# Nanobody design against an exosome protein from the TACK group

The target was an exosome protein from the TACK group.

Target sequence: MMKMEISFIVHATEDYDKILNALKNTLGVETRRFSRRDLSGHYGNPLIYCKINLDSRESNTVLTRIRDRLDPIDLQFLKQSIDEYYDRNSLYIRLDKQYLCKGQVKFVITDPIKIVVRNIKLDRLMKILFE

Starting nanobody, numbered sequentially along the chain: QVQLQESGGGLVQAGGSLRLSCAASGSLSGFNQLDWDRQAPGKQRELVATIISGRGAYYADSVKGRFTISRDNAKNTVYLQMNSLKPEDTAVYYCNAQPSRPSVGFGDYWGQGTQVTVSS

Computed backbone of the complex, before any changes:
């Protein structure tokens, strides 16, 4: 069955609660179940690693929210170049934290909210995202 | 695709030291995060140390001060120096590398793990 993992790093200059609220309000994630690992660097400098695993129903909700809110250029590129994001029954996408806090969805390379959707066949994924 | 292979595990007496190595089959320069995780029997895998590009090394409280993560890009190798080992450190240790972008590769890359057993 389809599953989703969402993970990200919160740097000292970022607002943990604001990012979690963005995931809740924009993507419909039940954020109370996020695991939080507080890490510290050599000099005590803090870093937060966050992760959640979502079931099939939750994953479908998040995918639908992403489709409806994804920047049109990114959506078109995803459709045209699905093989750059999909491998071995899994979808790999990376979302911009700052856009998400504004209620928008945009792909990013650096410092993303990472989303991995597992155990989904390509034809079903294409129906969810593009129909 | 980059492959990762851990080595350096074994049986060690409490208070002892081990150095784990994680050799990559290709360049580590395309990876923005390099981790060591561990999993004890019947427990969930846990992150113990990470190197994040541009930020440095970070440690879980349970290992801070005893473990040191490092990388050698010339050798494409990640290390975990483990000092003052405790029986609670007994686990399979896994190396993990996370690509900076999809063109480097999909998803996380994991090694097969190396067993560390700390006797009392």
């Amino acid at each position: 069955m389809m599953k989703m993992e969402i993970s990200f790093i919160v740097h000292a200059t970022e607002d943990y609660d604001k990012i979690l609220n963005a995931l809740k309000n924009t993507l419909g994630v039940e954020t109370r179940r996020f695991s939080r690992r507080d890490l510290s660097g050599h000099y005590g400098n803090p870093l937060i690693y966050c992760k959640i695993n979502l079931d099939s129903r939750e994953s479908n909700t998040v995918l639908t929210r992403i489709r409806d809110r994804l920047d049109p250029i990114d959506l078109q590129f995803l459709k045209q170049s699905i093989d750059e994001y999909y491998d071995r029954n899994s979808l790999y996408i990376r979302l911009d934290k700052q856009y998400l806090c504004k209620g928008q969805v945009k792909f990013v390379i650096t410092d993303p909210i990472k989303i991995v959707v597992r155990n989904i066949k390509l034809d079903r994924l294409m129906k969810i995202l593009f129909e | 695709q980059v492959q990762l292979q851990e080595s350096g595990g074994g049986l060690v007496q409490a208070g002892g030291s081990l150095r784990l190595s994680c050799a990559a089959s290709g360049s580590l320069s395309g990876f923005n995060q390099l981790d060591w995780d561990r999993q004890a029997p019947g427990k969930q895998r846990e992150l113990v140390a990470t190197i994040i590009s541009g930020r440095g090394a970070y440690y879980a409280d349970s290992v801070k001060g005893r473990f040191t993560i490092s990388r050698d890009n010339a050798k494409n190798t990640v290390y975990l120096q483990m000092n003052s080992l405790k029986p609670e450190d007994t686990a399979v240790y896994y190396c993990n590398a996370q690509p900076s972008r999809p063109s480097v590769g999909f998803g996380d890359y994991w090694g097969q793990g190396t067993q560390v057993t700390v006797s009392s």

All structures and binding effects described here were computed, not measured.

Step 1. Following Y59F in CDR2 and P102I in CDR3, the complex showed about the same predicted binding, so the starting design stayed. Binder residue 59 hydrogen-bonded to target S40 backbone to backbone, a link that did not need the tyrosine hydroxyl. Isoleucine 102 rested against target E84, which proline had only grazed, but the closer contact brought no evident benefit.

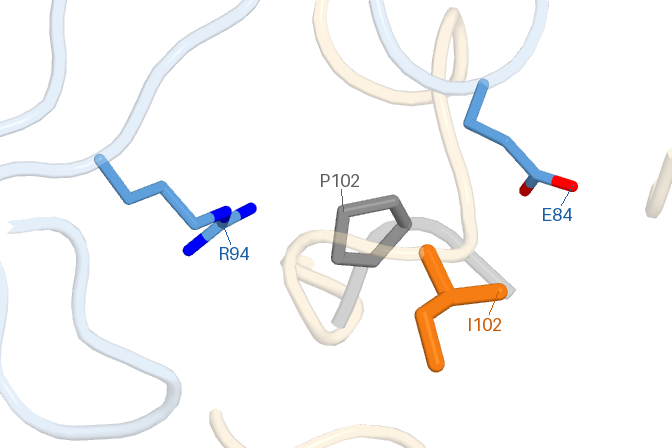
P102I beside target E84 and R94, with the old side chain in gray, the new one in orange and target residues in blue. Each close-up shows one of several predicted models, with close polar atoms joined by dashes; some don't hold up in repeat predictions, and the text doesn't count them.

Step 2. Grafting Y58I in CDR2 and F106W in CDR3 onto the starting design improved its predicted grip, and both were kept. Isoleucine retained the hydrophobic contacts with target L39 and L47 while giving up tyrosine's contacts with S40, G41 and N45. Tryptophan stayed against target Y85, exchanged D87 and Y92 for R94, and formed a backbone hydrogen bond with E84. Binder A57 also paired its backbone with target H42. The added backbone bonds may have helped, though neither swap could be credited alone.

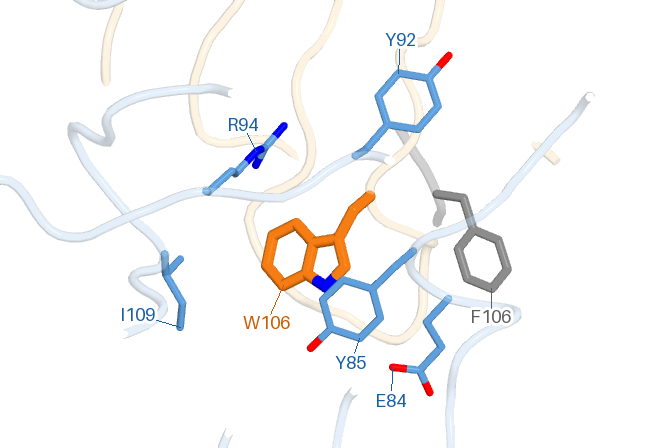
F106W near target E84, Y85, Y92, R94 and I109, with the old binder laid onto the new pose.

Step 3. According to the structural model, R101T and G107F in CDR3 increased binding, and both were carried forward. Binder position 101 made no lasting target contact in either form. At 107, glycine had only brushed target Y92, whereas phenylalanine lay against it and the stretch from E84 to D87. An aromatic ring can cover surface that glycine leaves open, but the gain could also have come from removing the arginine.

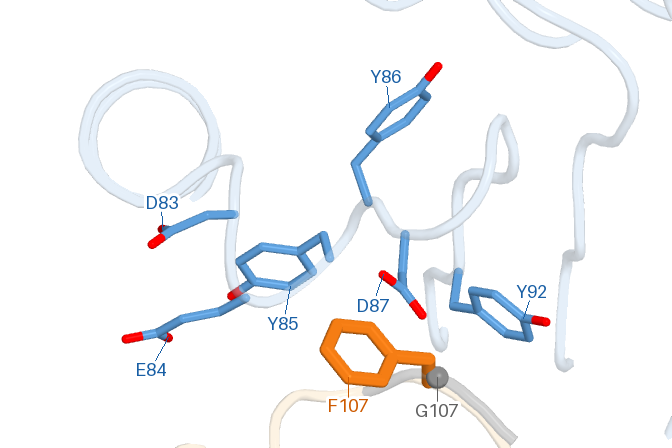
G107F beside target residues D83 to D87 and Y92.

Step 4. Taken together, Y59W in CDR2 and D108V in CDR3 appeared to strongly disfavor predicted binding, and both were dropped. Tryptophan preserved the backbone bond to target S40 and added contact with G41. Binder D108 had leaned on target Y92 and formed salt bridges with the positively charged R94 and K114. Uncharged valine held none of these contacts, and the binder shifted on the target. Losing the charge pairing was the likelier cause.

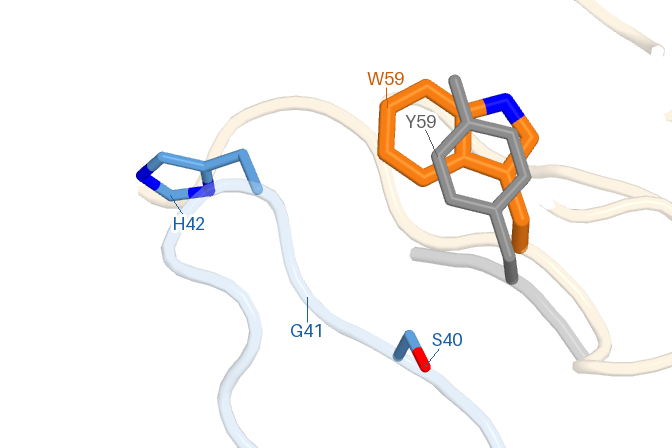
Y59W beside target S40, G41 and H42.

Step 5. For Y59F with G105L in CDR3, the prediction was a much worse binder, so neither was kept. Binder F59 maintained the backbone bond to target S40. Leucine pressed on target E84, which glycine had scarcely reached, and binder D108 lost its salt bridge to target R94. Since Y59F had been part of a neutral pair in step 1, suspicion fell on G105L: the loop may need glycine's small size or flexibility.

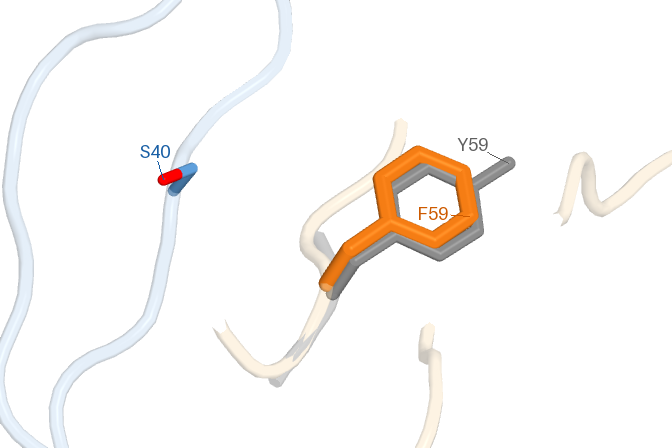
Y59F beside target S40.

Step 6. It seemed that the variant with G30L in CDR1 and S53T in CDR2 bound more strongly in the model than the best design so far, which it replaced. Neither position made steady contact with the target before or after, so the contacts did not explain the gain.

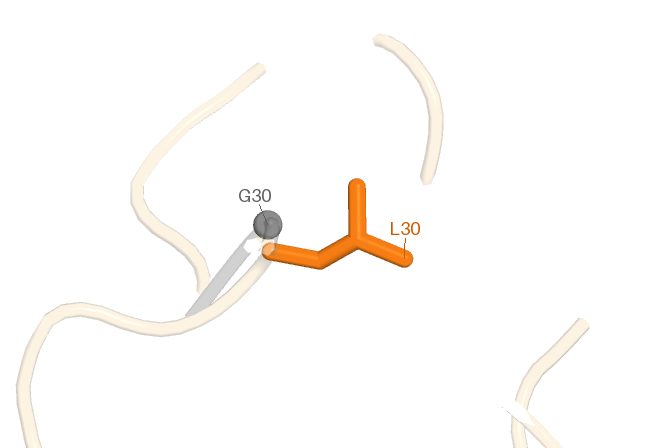
G30L, with no target residue close enough to be drawn.

Step 7. Following I52R in CDR2 and G105K in CDR3, predicted binding was severely impaired, and both were discarded. Binder I52 had sat just within reach of target I9 and D111, as had binder G105 with target E84. The variant could not be placed reliably, so its contacts were unknown. Long, positive side chains might have been hard to accommodate here despite the nearby acidic residues.

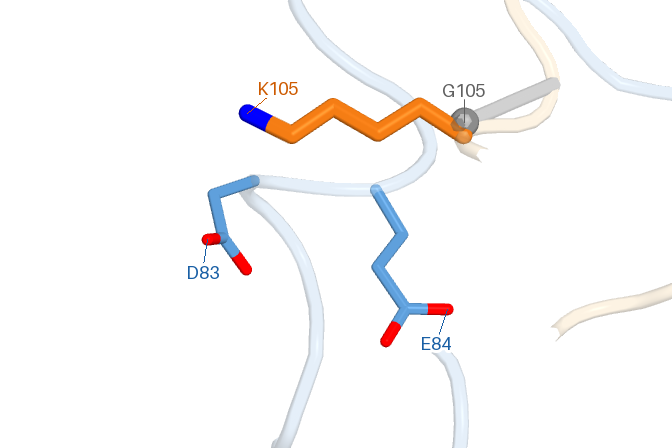
G105K near target D83 and E84.

Step 8. Grafting N32S in CDR1 and F107W in CDR3 onto the best design so far tightened its modelled grip, and both were retained. Serine gave up asparagine's hydrogen bond to the backbone of target I109. Tryptophan covered target E84, Y86, D87 and Y92 but no longer Y85, while binder P102 settled against target E84. The larger ring may have adjusted how the loop sat, although these contacts offered no clear reason for the improvement.

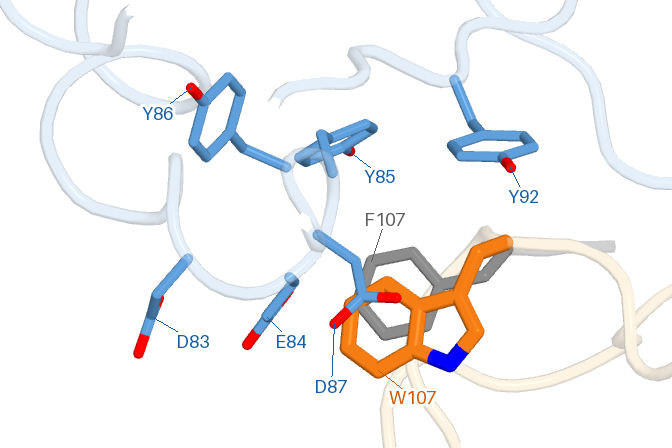
F107W beside target residues D83 to D87 and Y92.

Step 9. According to the model, Q98E and D108F in CDR3 sharply decreased binding, and neither was adopted. Glutamate 98 gained a salt bridge to target K114 but lost glutamine's hydrogen bond to R94. Phenylalanine 108 lay against target Y92, K114 and V116, without either of aspartate's salt bridges. Apparently, neither a nearby replacement charge nor extra hydrophobic contact made up for the aspartate.

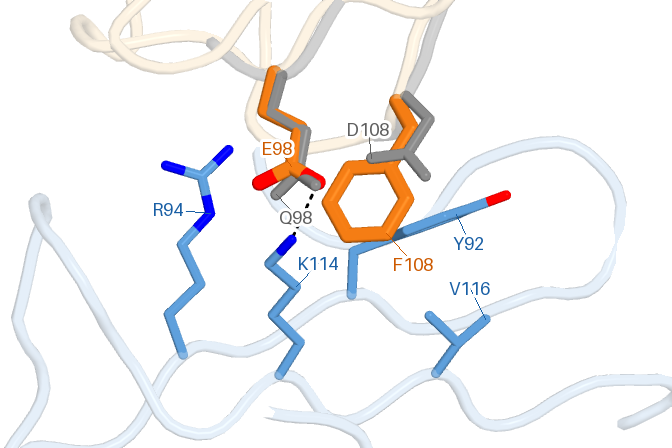
D108F and Q98E among target Y92, R94, K114 and V116.

Step 10. Taken as a pair, Y59Q and D108W appeared highly unfavorable for computed binding and were set aside. Glutamine 59 kept the backbone bond to target S40. Tryptophan 108 spread across target Y92, R94, K114 and V116, yet could form no salt bridge, and binder Q98 and P99 lost their hydrogen bond and packing, respectively, with target R94. This suggested that the patch needed a complementary charge more than broad coverage.

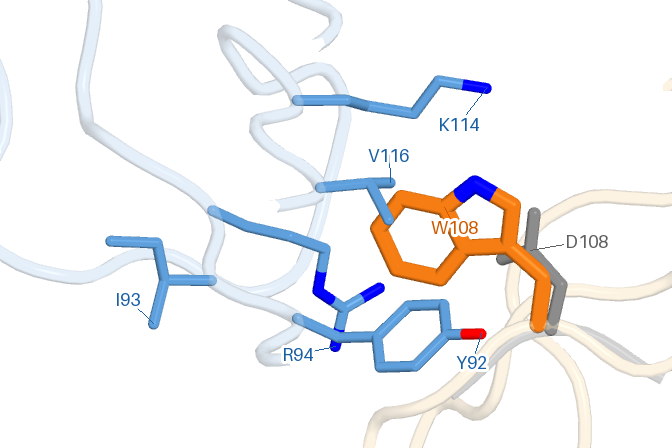
D108W among target Y92, I93, R94, K114 and V116.

Step 11. For P102L with D108N in CDR3, the prediction was a far weaker binder, and both were rejected. Leucine extended proline's contact with target E84 to F77 and Y85. Asparagine hydrogen-bonded to target K114, but both salt bridges disappeared. Because asparagine is nearly aspartate's shape without its charge, this pointed again to the charge at binder position 108, although P102L could have shared the blame.

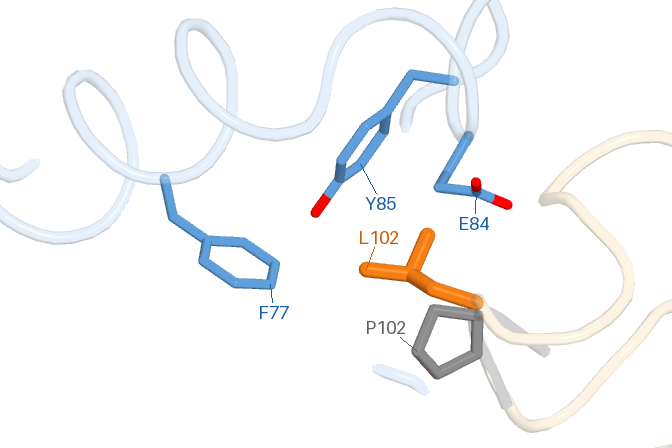
P102L beside target F77, E84 and Y85.

Step 12. It seemed that the I58Y and W107G variant, which restored two starting residues, bound about as strongly in the model as the best design so far, which stayed in place. Tyrosine recovered its contacts with target S40, G41 and N45, while glycine left only a faint touch on target Y92. Either the two swaps offset each other, or isoleucine 58 and the ring at 107 mattered less than the earlier steps had suggested.

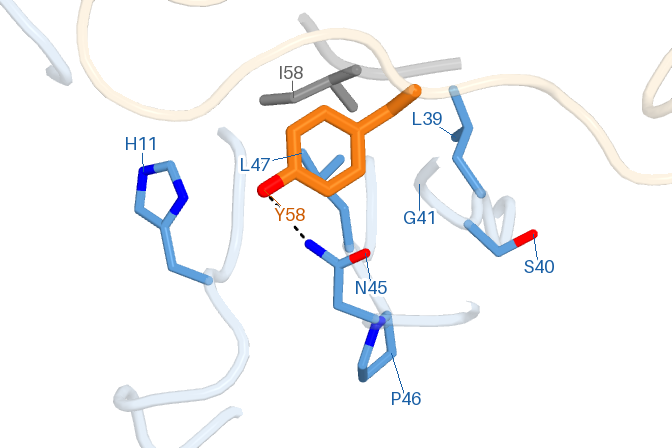
I58Y near target L39, S40, G41, N45 and L47.

Step 13. Following R55K and A57V in CDR2, predicted binding was essentially unchanged, and neither was carried forward. Lysine preserved arginine's contact with target H11 and its salt bridge to D111, suggesting that either positive side chain could serve. Valine kept the backbone bond to target H42 and also nestled against that residue, with no apparent advantage.

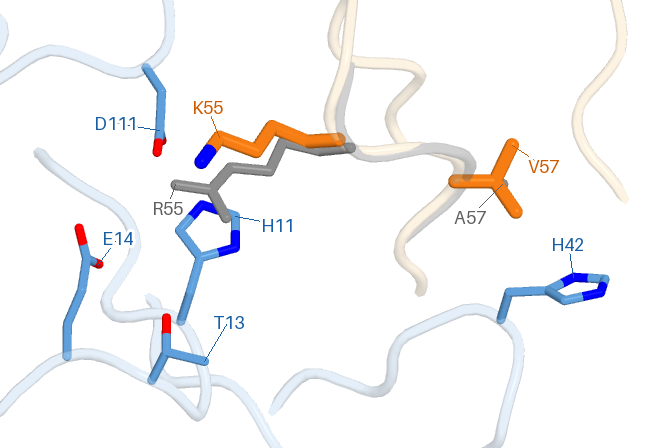
R55K and A57V near target H11, T13, E14, H42 and D111.

Step 14. Grafting I52W in CDR2 and P99L in CDR3 onto the best design so far greatly loosened its predicted grip, so both were dropped. Tryptophan made fuller contact with target I9, but leucine lost proline's hold on target R94. The binder moved, and its R55 parted from target H11 and D111. The bulky ring may have displaced CDR2, or CDR3 may have needed proline's rigidity.

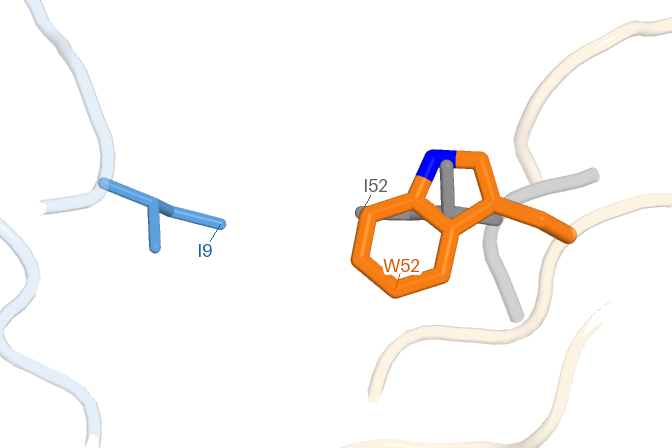
I52W beside target I9, with the old binder laid onto the new pose.

Step 15. According to the model, T50N in CDR2 and S100W in CDR3 reduced binding drastically, and neither was kept. Threonine had lightly touched target I9, and serine had skimmed target I109. No dependable arrangement emerged for the new complex, leaving the cause uncertain. Sparse contact at these positions did not necessarily mean there was room for different side chains.

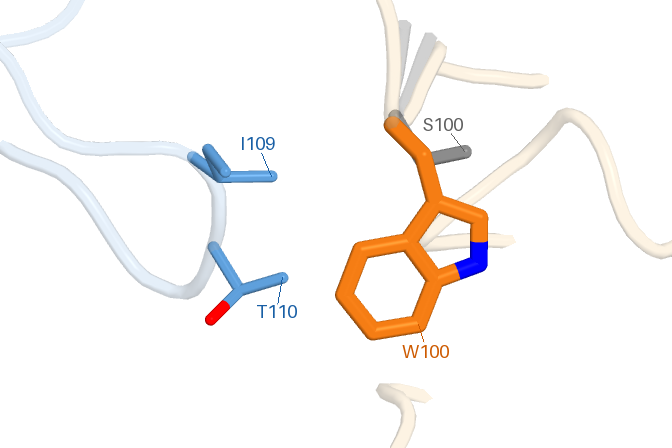
S100W near target I109 and T110.

Step 16. Taken together, I58R and Q98E appeared to disfavor predicted binding and were discarded. Arginine kept contact with target L39 and L47 and reached S40, G44 and N45, while glutamate formed salt bridges with target R94 and K114. However, binder A57 and D61 lost their backbone bonds to target H42 and D38, and binder R55 lost its bridge to target D111. Those same losses had been tolerated in step 12, so they did not fully explain the decline.

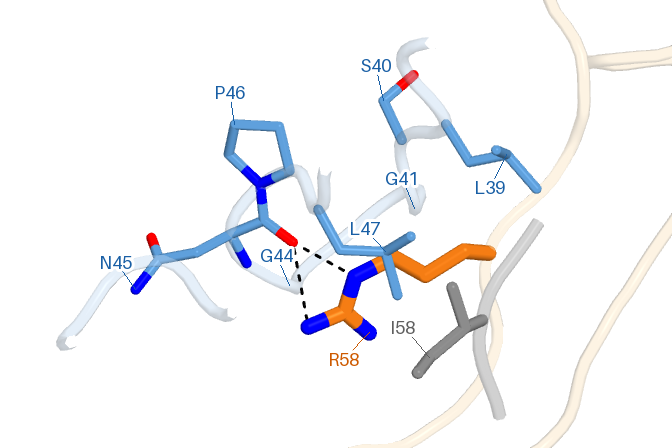
I58R near target L39 to G41 and G44 to L47.

Step 17. For S32N in CDR1 with T50E in CDR2, the prediction was a much poorer binder, and both were left behind. Asparagine only grazed target I109 and glutamate only grazed target I9, while binder Q98 lost its hydrogen bond to target R94. Asparagine 32 had been present in earlier leading designs, making T50E the likelier cause, perhaps because it placed a more polar group near a hydrophobic residue.

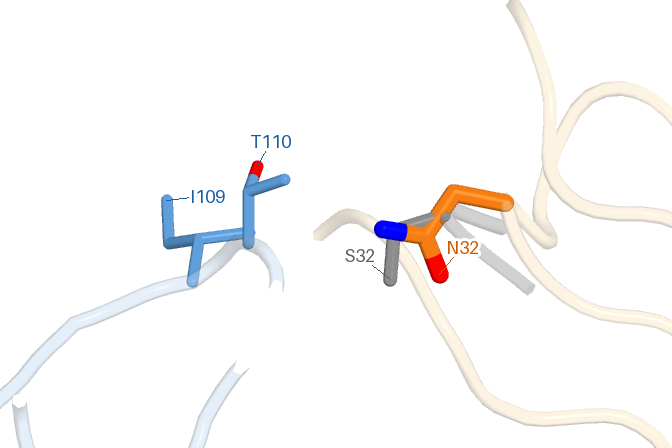
S32N beside target I109 and T110.

Step 18. It seemed that the variant with S100I and W107Y in CDR3 bound far less strongly in the model than the best design so far, and it was not adopted. Isoleucine, like serine, hardly reached target I109. Tyrosine kept target D87 and Y92 but lost E84 and Y86, and binder Q98 and P99 lost contacts with target R94. Since even glycine at 107 had been tolerated in step 12, a bulkier residue at 100 disturbing the loop was the more plausible explanation.

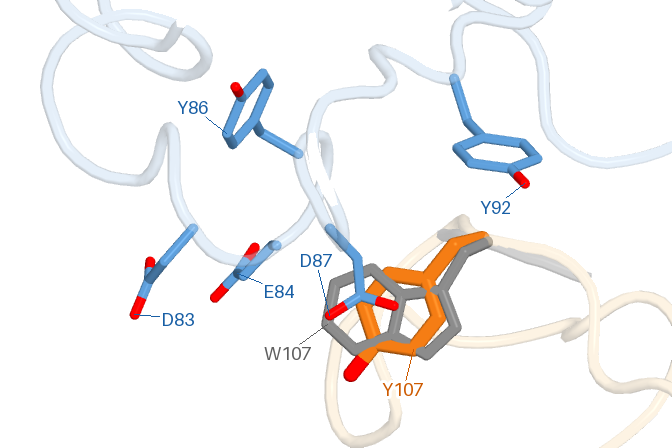
W107Y beside target D83, E84, Y86, D87 and Y92.

The best design overall came from step 8 and was predicted to bind far better than the start, with a confidently modelled interface. It carried G30L, N32S, S53T, Y58I, R101T, F106W and G107W.

Final sequence: QVQLQESGGGLVQAGGSLRLSCAASGSLSLFSQLDWDRQAPGKQRELVATIITGRGAIYADSVKGRFTISRDNAKNTVYLQMNSLKPEDTAVYYCNAQPSTPSVGWWDYWGQGTQVTVSS

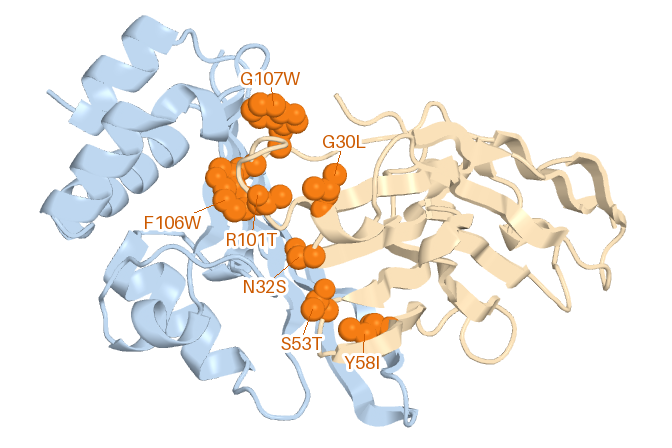
The whole final complex, with the target in pale blue, the binder in pale orange and side chains that differ from the start as orange spheres.

The predictions most consistently favored aspartate at binder position 108, facing target R94 and K114, with binder Q98 and P99 supporting that patch. Binder W106 and W107 covered the target surface from E84 to D87 and Y92, although the ring at 107 was not shown to be essential. On the other side, binder residues 57, 59 and 61 formed backbone bonds with target H42, S40 and D38. The favored side chains there were isoleucine or tyrosine at 58, against target L39 and L47, and a positive residue at 55, facing target D111.

The predictions disfavored variants that removed the binder's charge at 108, enlarged its G105, S100 or I52, replaced its T50 or P99, or introduced Q98E. Every swap was tested with a partner, so these preferences for single positions remained inferences.